# Fitting a helical minibinder to a mycobacterial STAS/SEC14 domain

A tryptophan, the largest of the standard side chains, sits on a helix that also carries two phenylalanines and a lysine. It is the landmark of a largely hydrophobic site on our target, a STAS/SEC14 domain-containing protein from Mycobacteriaceae.

Target sequence: MIEALGGFPANVAAFACHGQVSKADYETVLIPDIEKRLLEHDKVRIYYETAADFAGVDAGAAWEDAKVGFTHFLRWERFAVVTDVEWIKQAVKLVGFLMPGHLRTFTPDEAQLARDWVVK

Starting binder, 91 residues: HEEAEEEARERRRKVKEELRERLEELQEITQRVVREARRRRRERNDEEEEERLRRFRILVRIVTDIIQSLLESDDDDMEQAAIAIAFAFII

A model of the two together, with the target as the first chain:
């Protein structure tokens, strides 16, 4: 399940992932929210967190995430990834090498720092 | 045993069909991003956007190579590998 989070500026799309994330979660929650913000702003920022009950993603969900990322690649400004999931941290480290200054990981204890950074 | 083996072969065949479709989708997305970059360049000449396009092409090459490698593999964990690859590009 993906929950759209409030309390962020209009150019920031914010999400929390709970339990098992499905393709439908991306299609019905994440993609519509991001597409709306892209209509209103040239650059969009992402706040993305895994909740304590996060269990994983379906292969279809993972591909939808990748397609969104690539489709709008010129439109991303900052990504804050809040997680303690090891394989996600490793994935972000790899991509962060190619995008210095645009992608950061934070631990769950650092969630407020992530919010402060992504809105700067 | 024979029934389980046949089910495993069918799962691998289905995964490979999906990987080929994803490679085609990646190619289509790449074409769209390149067209958008050309449009933005006509509106403004931006060195930062040219660097982003170079990084984009590198990421596309990496994902393409990984998908092609999975298409050549008979590994039963191809779906889990595809999940890990896709999450490597969460941006």
């Amino acid at each position: 399940m993906i929950e759209a989070l409030g309390g962020f500026p209009a150019n920031v799309a914010a999400f929390a992932c709970h339990g098992q994330v499905s393709k439908a979660d991306y299609e019905t929650v994440l993609i519509p929210d991001i597409e709306k913000r892209l209509l209103e702003h040239d650059k969009v920022r992402i706040y993305y967190e895994t909740a304590a009950d996060f269990a994983g993603v379906d292969a279809g969900a993972a591909w939808e995430d990748a397609k969104v990322g690539f489709t709008h690649f010129l439109r991303w400004e900052r990504f804050a990834v809040v997680t303690d999931v090891e394989w996600i941290k490793q994935a972000v480290k790899l991509v962060g090498f190619l995008m210095p200054g645009h992608l950061r990981t934070f631990t769950p204890d650092e969630a407020q720092l992530a919010r402060d950074w992504v809105v700067k | 045993h024979e029934e389980a083996e046949e089910e495993a072969r069918e799962r691998r065949r289905k995964v490979k069909e999906e990987l080929r479709e994803r490679l085609e989708e990646l190619q289509e997305i790449t074409q769209r991003v390149v067209r958008e970059a050309r449009r933005r360049r006509r509106e403004r000449n931006d060195e930062e956007e040219e660097e982003r396009l170079r990084r984009f092409r590198i990421l596309v090459r990496i994902v393409t190579d990984i998908i092609q490698s999975l298409l050549e593999s008979d590994d039963d964990d191809m779906e889990q590998a595809a999940i890990a690859i896709a999450f490597a590009f969460i941006i």

All structures and binding effects here are computed estimates that only experiments could confirm. Each candidate is built from the best design so far, called the reference, and compared with it. The first reference is the starting binder, which has no reliably predicted pose on the target.

## p.Phe56Thr

Substituting p.Phe56Thr in the binder's second helix gives a candidate that is inferior by the score. A large aromatic ring becomes a small polar group, but neither version docks convincingly, so contacts cannot explain the drop. Phe56 stays.

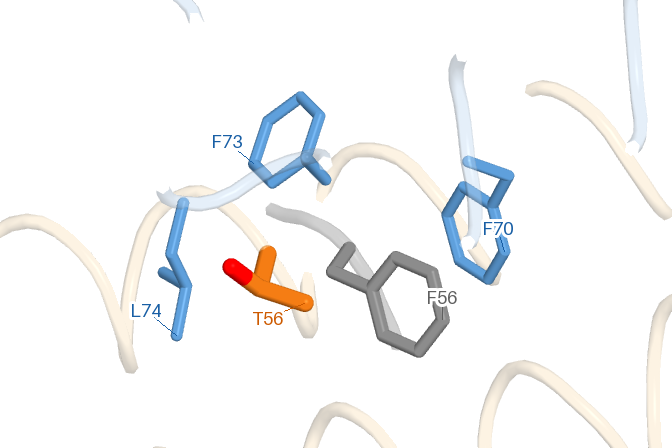
The p.Phe56Thr substitution near target Phe70, Phe73 and Leu74, with the old side chain gray, the new one orange and target residues blue. The close-ups each come from a single predicted structure, whose polar contacts are dashed; a bond that most other predictions lack is treated as absent in the text.

## p.Phe87Trp and p.Ile91Tyr

Combining p.Phe87Trp in the third helix with p.Ile91Tyr at the binder's tip leaves the score about level. Both add aromatic bulk, yet the pose remains uncertain, so we learn little about either position. Neither is kept.

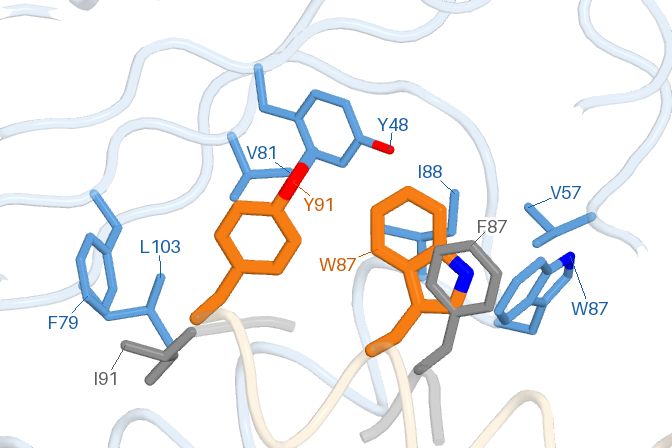
The p.Phe87Trp and p.Ile91Tyr substitutions with target Tyr48, Phe79, Trp87 and Ile88.

## p.Arg22Asn and p.Ala86Asn

With p.Arg22Asn in the first helix and p.Ala86Asn in the third, the candidate is superior by the score. A credible pose now appears. Binder Asn22 lies against target Trp63 and hydrogen-bonds to it, while binder Asn86 grazes target Trp87 and Ala91.

A short, neutral amide may suit the tryptophan, whose ring offers both a packing surface and a hydrogen-bond donor. The two substitutions cannot be credited separately, and both enter the reference.

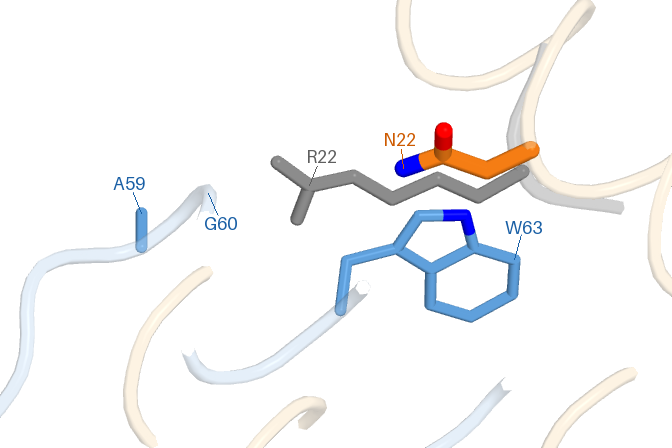
The p.Arg22Asn substitution beside target Ala59, Gly60 and Trp63.

## p.Leu26Tyr and p.Val60Trp

The pair p.Leu26Tyr and p.Val60Trp proves far inferior by the score. In the reference, binder Leu26 and Val60 reach target Phe70 from the first and second helices. With two large rings in their place, the pose becomes unreliable again. Crowding around Phe70 is a plausible cause, though either ring could be responsible. The reference stands.

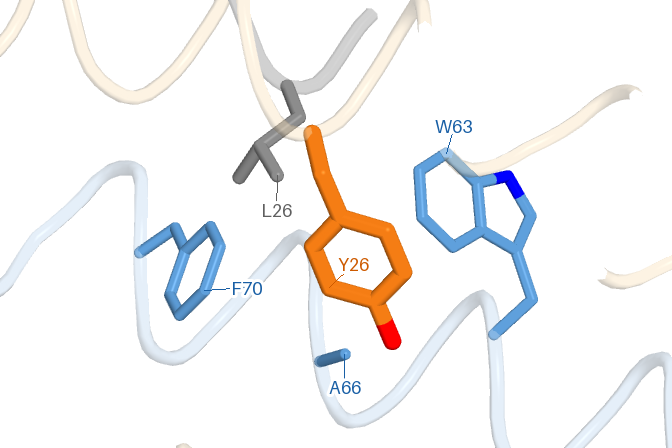
The p.Leu26Tyr substitution with target Trp63, Ala66 and Phe70.

## p.Val63Asn

On its own, p.Val63Asn in the second helix is superior by the score. Binder residue 63 rests against target Phe70 before and after, so its own contact does not explain the gain.

The differences lie toward the binder's far end. Its Phe87 gains packing on target Trp87 and Ile88, its Ile90 exchanges target Ala91 for Asp65, and its Ile85 leaves target Ala62. This suggests that the end of the chain settles into a better fit. Asn63 is carried forward.

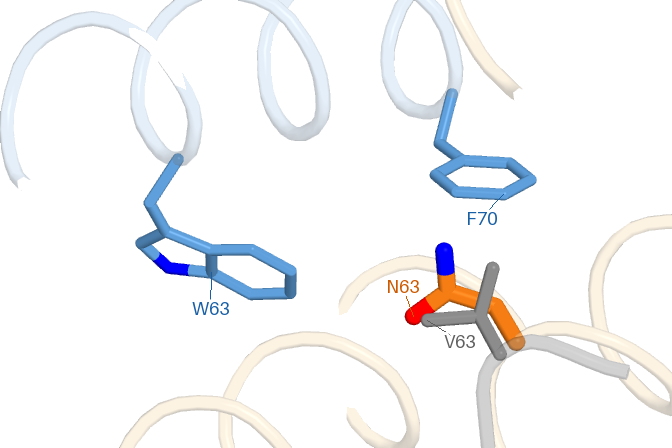
The p.Val63Asn substitution beside target Trp63 and Phe70.

## p.Ile29Leu and p.Phe87Leu

Next come p.Ile29Leu and p.Phe87Leu, which together are far inferior by the score. In the first helix, Leu29 preserves isoleucine's contacts with target Lys67, Phe70 and Thr71. Binder Phe87 reaches target Val57, Ala62, Trp87 and Ile88, but leucine retains only Trp87. Binder Leu59 and Asn63 also come off target Phe70. The lost ring is the likelier culprit, although this pair cannot establish that. Both are discarded.

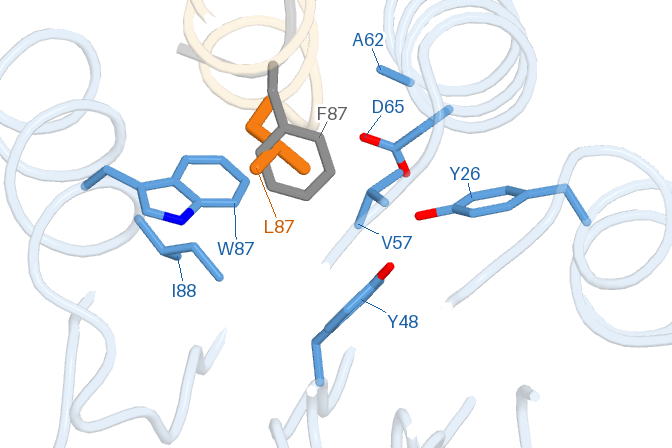
The p.Phe87Leu substitution among target Val57, Ala62, Trp87 and Ile88.

## p.Glu5Pro, p.Arg41Leu and p.Arg52Ala

A candidate carrying p.Glu5Pro, p.Arg41Leu and p.Arg52Ala is far superior by the score. Positions 5 and 41, in the first helix, have no lasting target contact in either form. In the second helix, binder Arg52 hydrogen-bonds to the backbone of target Phe73 and Trp76, but puts its positive charge close to target Lys43. Alanine gives up those bonds and only brushes target Phe73 and Leu74.

Relief of repulsion may outweigh the lost bonds, though no substitution is isolated here. Meanwhile, binder Ala84 and Ile85 gain target Trp87 and Leu94 respectively, and binder Asn86 forms a backbone-to-backbone hydrogen bond with target Ala66. All three substitutions join the reference.

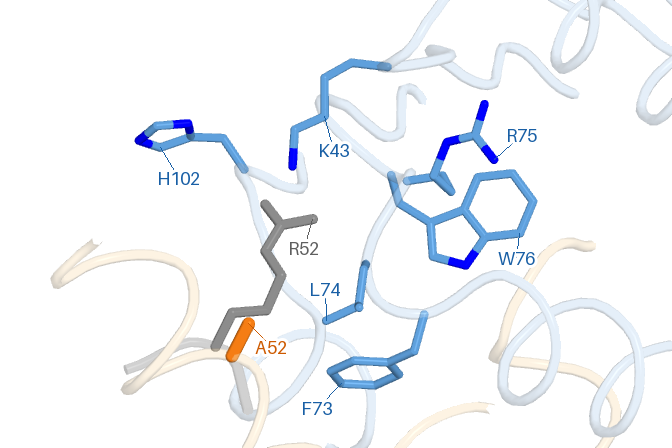
The p.Arg52Ala substitution near target Lys43, Phe73, Leu74 and Trp76.

## p.Asp46Thr, p.Ile85Ala and p.Phe87Leu

By the score, the trio p.Asp46Thr, p.Ile85Ala and p.Phe87Leu is far inferior. Binder loop position 46 makes no persistent contact either way. Shortening Ile85 removes its packing on target Leu94. Binder Phe87, now nestled among target Phe54, Val57, Trp87 and Ile88, gives way to a leucine that merely skims target Ala91. Trimming two hydrophobic side chains probably loosens the third helix. None is retained.

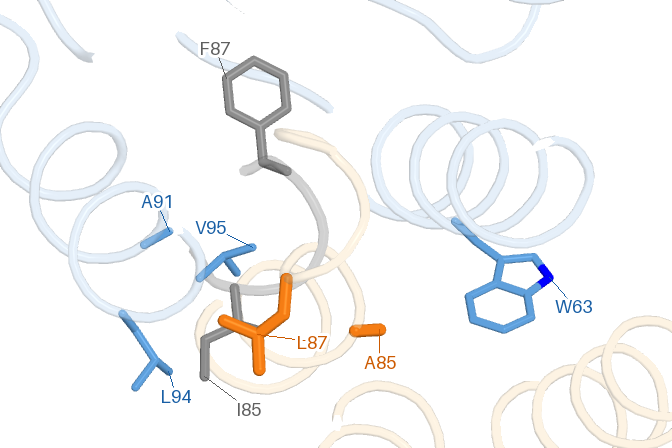
The p.Ile85Ala and p.Phe87Leu substitutions near target Ala91, Leu94 and Val95, with the old binder overlaid on the new pose.

## p.Phe87Leu

Tested alone, p.Phe87Leu is far inferior by the score. Leucine keeps target Trp87 but loses Phe54, Val57 and Ile88. Other contacts shift too: binder Ala84 leaves target Trp87, Ile85 leaves target Leu94, and Leu26 leaves target Trp63.

This single substitution is therefore enough for a large loss. Leucine is hydrophobic, but it apparently cannot fill the pocket as a broad, flat ring does. Phe87 remains.

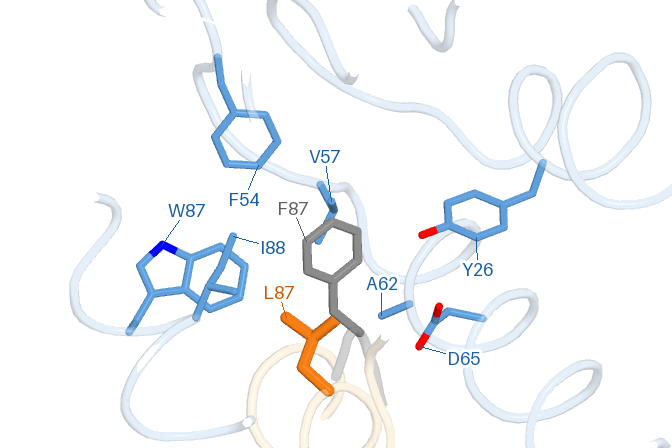
The p.Phe87Leu substitution with target Phe54, Val57, Trp87 and Ile88.

## p.Arg55Lys and p.Asp76Asn

Pairing p.Arg55Lys with p.Asp76Asn yields a candidate that is inferior by the score. Binder Arg55, in the second helix, packs against target Leu98 and hydrogen-bonds to the backbone of Met99. Lysine keeps the charge and packing but loses that bond, perhaps because it is shorter and offers fewer bonding geometries. Position 76, in the third helix, has no stable contact before or after, though an indirect effect is possible. The reference is unchanged.

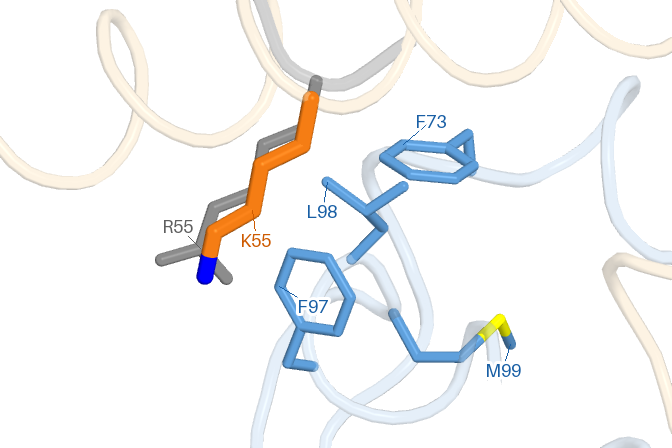
The p.Arg55Lys substitution beside target Phe97, Leu98 and Met99.

## p.Arg55Lys, p.Ile67Leu and p.Ala88Ile

Together, p.Arg55Lys, p.Ile67Leu and p.Ala88Ile are far inferior by the score. Binder Lys55 adds packing on target Phe73 and bonds to the backbone of Phe97 instead of Met99. Binder Leu67 meets target Trp63 just as isoleucine does.

In the third helix, Ala88 fits against target Ala91, Val92 and Val95, whereas the larger isoleucine reaches only Val95. A bigger side chain with fewer partners suggests that it props the helices apart. All three are dropped.

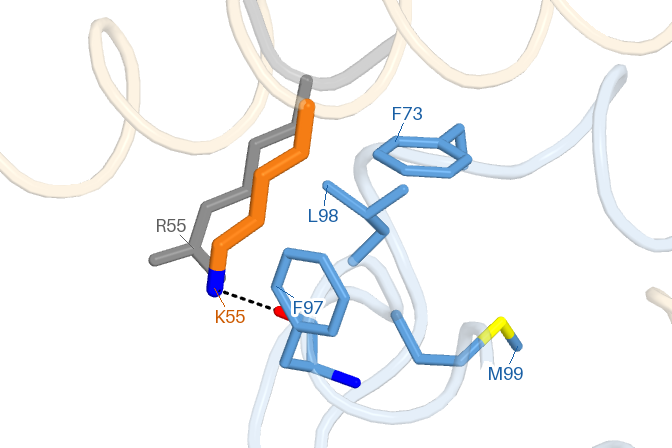
The p.Arg55Lys substitution with target Phe73, Phe97, Leu98 and Met99.

## p.Gln80Glu

The lone substitution p.Gln80Glu is far inferior by the score. It adds a negative charge to the third helix, but neither side chain holds a target contact, so local packing offers no explanation. Further along, binder Phe87 trades target Phe54 for Tyr48, and binder Ala88 loses target Val95, hinting at an indirect effect. Gln80 stays.

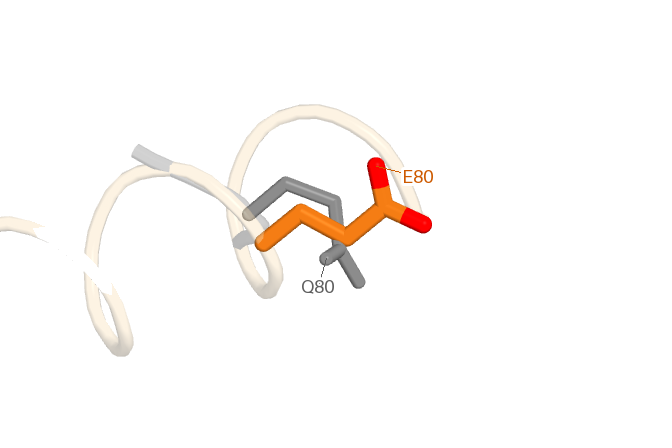
The p.Gln80Glu substitution, with no target residue near enough to draw.

## p.Arg55Lys, p.Met78Leu and p.Phe87Leu

The score rates p.Arg55Lys, p.Met78Leu and p.Phe87Leu as a far inferior combination. Binder Lys55 again bonds to the backbone of target Phe97, while position 78 has no regular target partner in either form. Binder Leu87 touches target Val57, Ala62 and Trp87 but misses Phe54 and Ile88. The missing ring could account for the result by itself. The candidate is set aside.

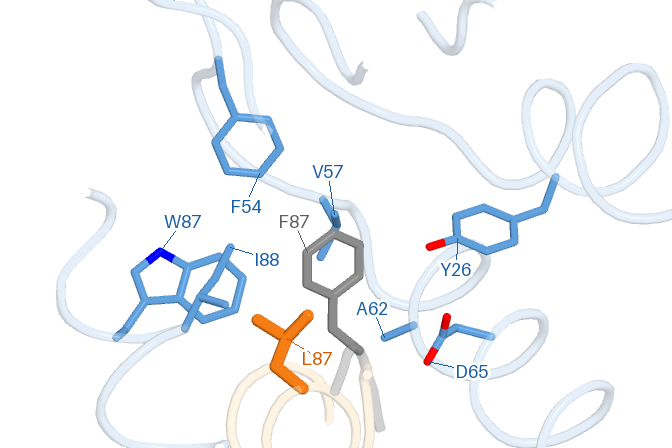
The p.Phe87Leu substitution surrounded by target Phe54, Val57, Ala62, Trp87 and Ile88.

## p.Arg55Lys and p.Phe87Leu

With just p.Arg55Lys and p.Phe87Leu, the candidate is far inferior by the score. The pose shifts, leaving binder Leu87 without a lasting contact. Binder Phe89 moves onto target Ala62 and Trp87, and binder Lys55 bonds to target Phe97's backbone. A neighboring ring evidently does not make up for the missing one, and the reference holds.

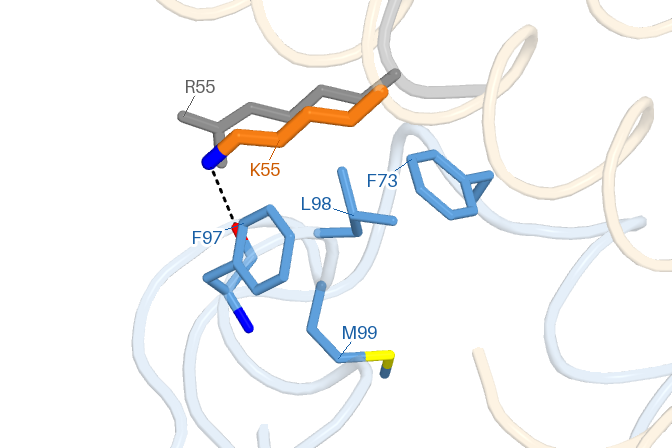
The p.Arg55Lys substitution near target Phe73, Phe97, Leu98 and Met99.

## p.Phe87Leu and p.Ala88Ile

The adjacent substitutions p.Phe87Leu and p.Ala88Ile come out far inferior by the score. Binder Leu87 loses target Phe54 and Ile88, while binder Ile88 makes only glancing contact with target Ala91, Leu94 and Val95. Binder Asn86 also loses its backbone bond to target Ala66. Moving bulk one position along does not appear to restore the fit, so neither is adopted.

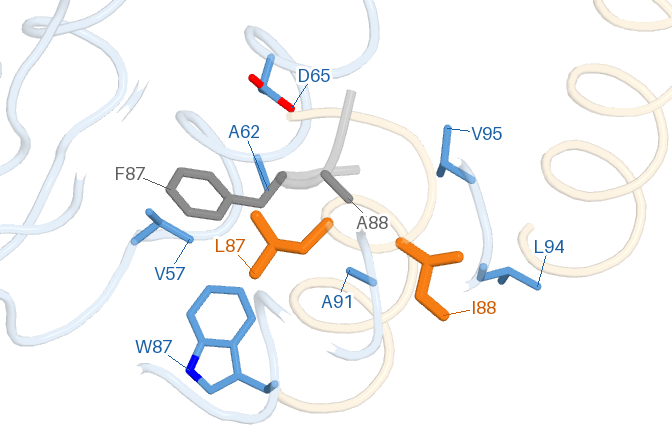
The p.Phe87Leu and p.Ala88Ile substitutions with target Val57, Trp87, Ala91 and Val95.

## p.Glu36Lys and p.Ile62Tyr

Introducing p.Glu36Lys and p.Ile62Tyr makes the candidate far inferior by the score. The charge reversal in the first helix ends a faint contact with target Leu74. In the second helix, tyrosine swaps a light touch on target Leu98 for packing on Leu94.

Binder Arg40 loses its salt bridge to target Asp42 and moves away from target Lys43 and Arg75. Extra positive charge may be unwelcome near that basic edge, but tyrosine's bulk could also matter. Both are left out.

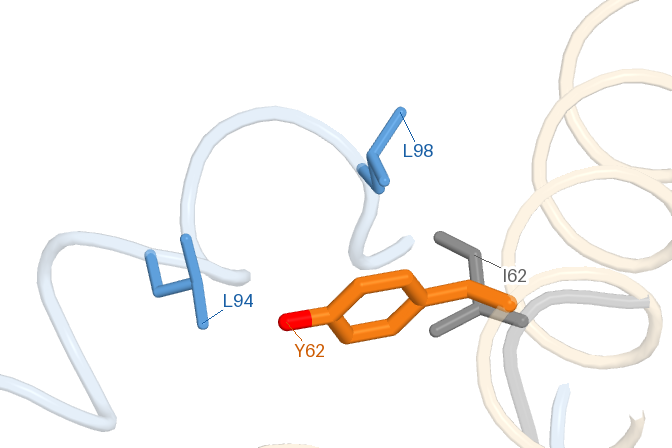
The p.Ile62Tyr substitution beside target Leu94 and Leu98.

## p.Arg55Lys, p.Arg57Leu and p.Phe87Leu

Applying p.Arg55Lys, p.Arg57Leu and p.Phe87Leu gives a far inferior result by the score. Binder Lys55 loses the backbone bond and only grazes the region around target Leu98. Position 57 has no consistent target contact either way. Binder Leu87 again misses target Phe54 and Ile88, a probable contributor to the loss. None is carried forward.

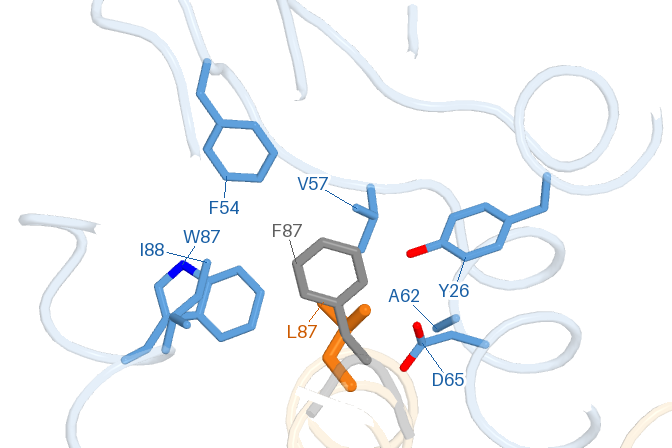
The p.Phe87Leu substitution near target Phe54, Val57, Ala62, Trp87 and Ile88.

## The resulting design

The best design carries p.Glu5Pro, p.Arg22Asn, p.Arg41Leu, p.Arg52Ala, p.Val63Asn and p.Ala86Asn. It is far superior to the start by the score, and its interface is predicted with confidence.

Final binder: HEEAPEEARERRRKVKEELRENLEELQEITQRVVREARRRLRERNDEEEEEALRRFRILVRINTDIIQSLLESDDDDMEQAAIAINFAFII

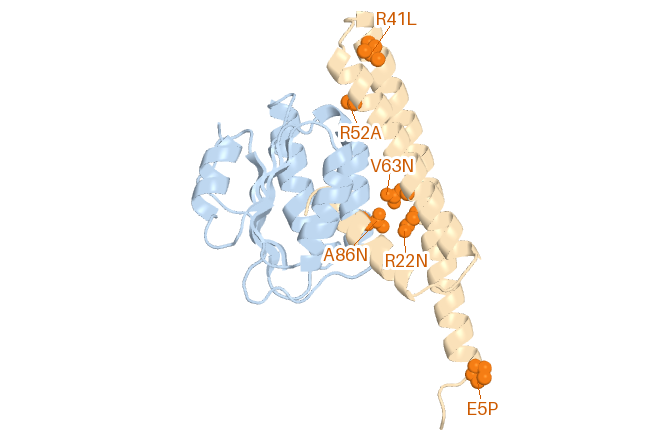
The final complex, with the target pale blue, the binder pale orange and side chains that differ from the start as orange spheres.

## What this target wants

The predictions favor a phenylalanine at binder position 87, lodged among target Phe54, Val57, Trp87 and Ile88. They also appear to favor a small alanine beside it, facing target Ala91, Val92 and Val95. Binder Phe89, Ile90 and Ile91 extend the hydrophobic contact and hydrogen-bond through their backbones to target Asp65, although their individual importance is untested.

Around target Phe70, the model places binder Leu26, Ile29, Phe56, Leu59, Val60 and Asn63, a mostly nonpolar cluster in which asparagine is favored over valine at 63. Polar partners line the margins: binder Asn22 and Glu25 bond to target Trp63, Glu25 pairs with target Lys67, Arg40 with target Asp42, and Arg55 bonds to the backbone of target Met99.

The clearest changes to avoid are leucine at binder position 87 and glutamate at 80, each predicted to be costly alone. More tentatively, because they were tested only in combinations, the predictions disfavor large rings at 26 and 60, isoleucine at 88, lysine at 55 and a positive side chain at 52, next to target Lys43.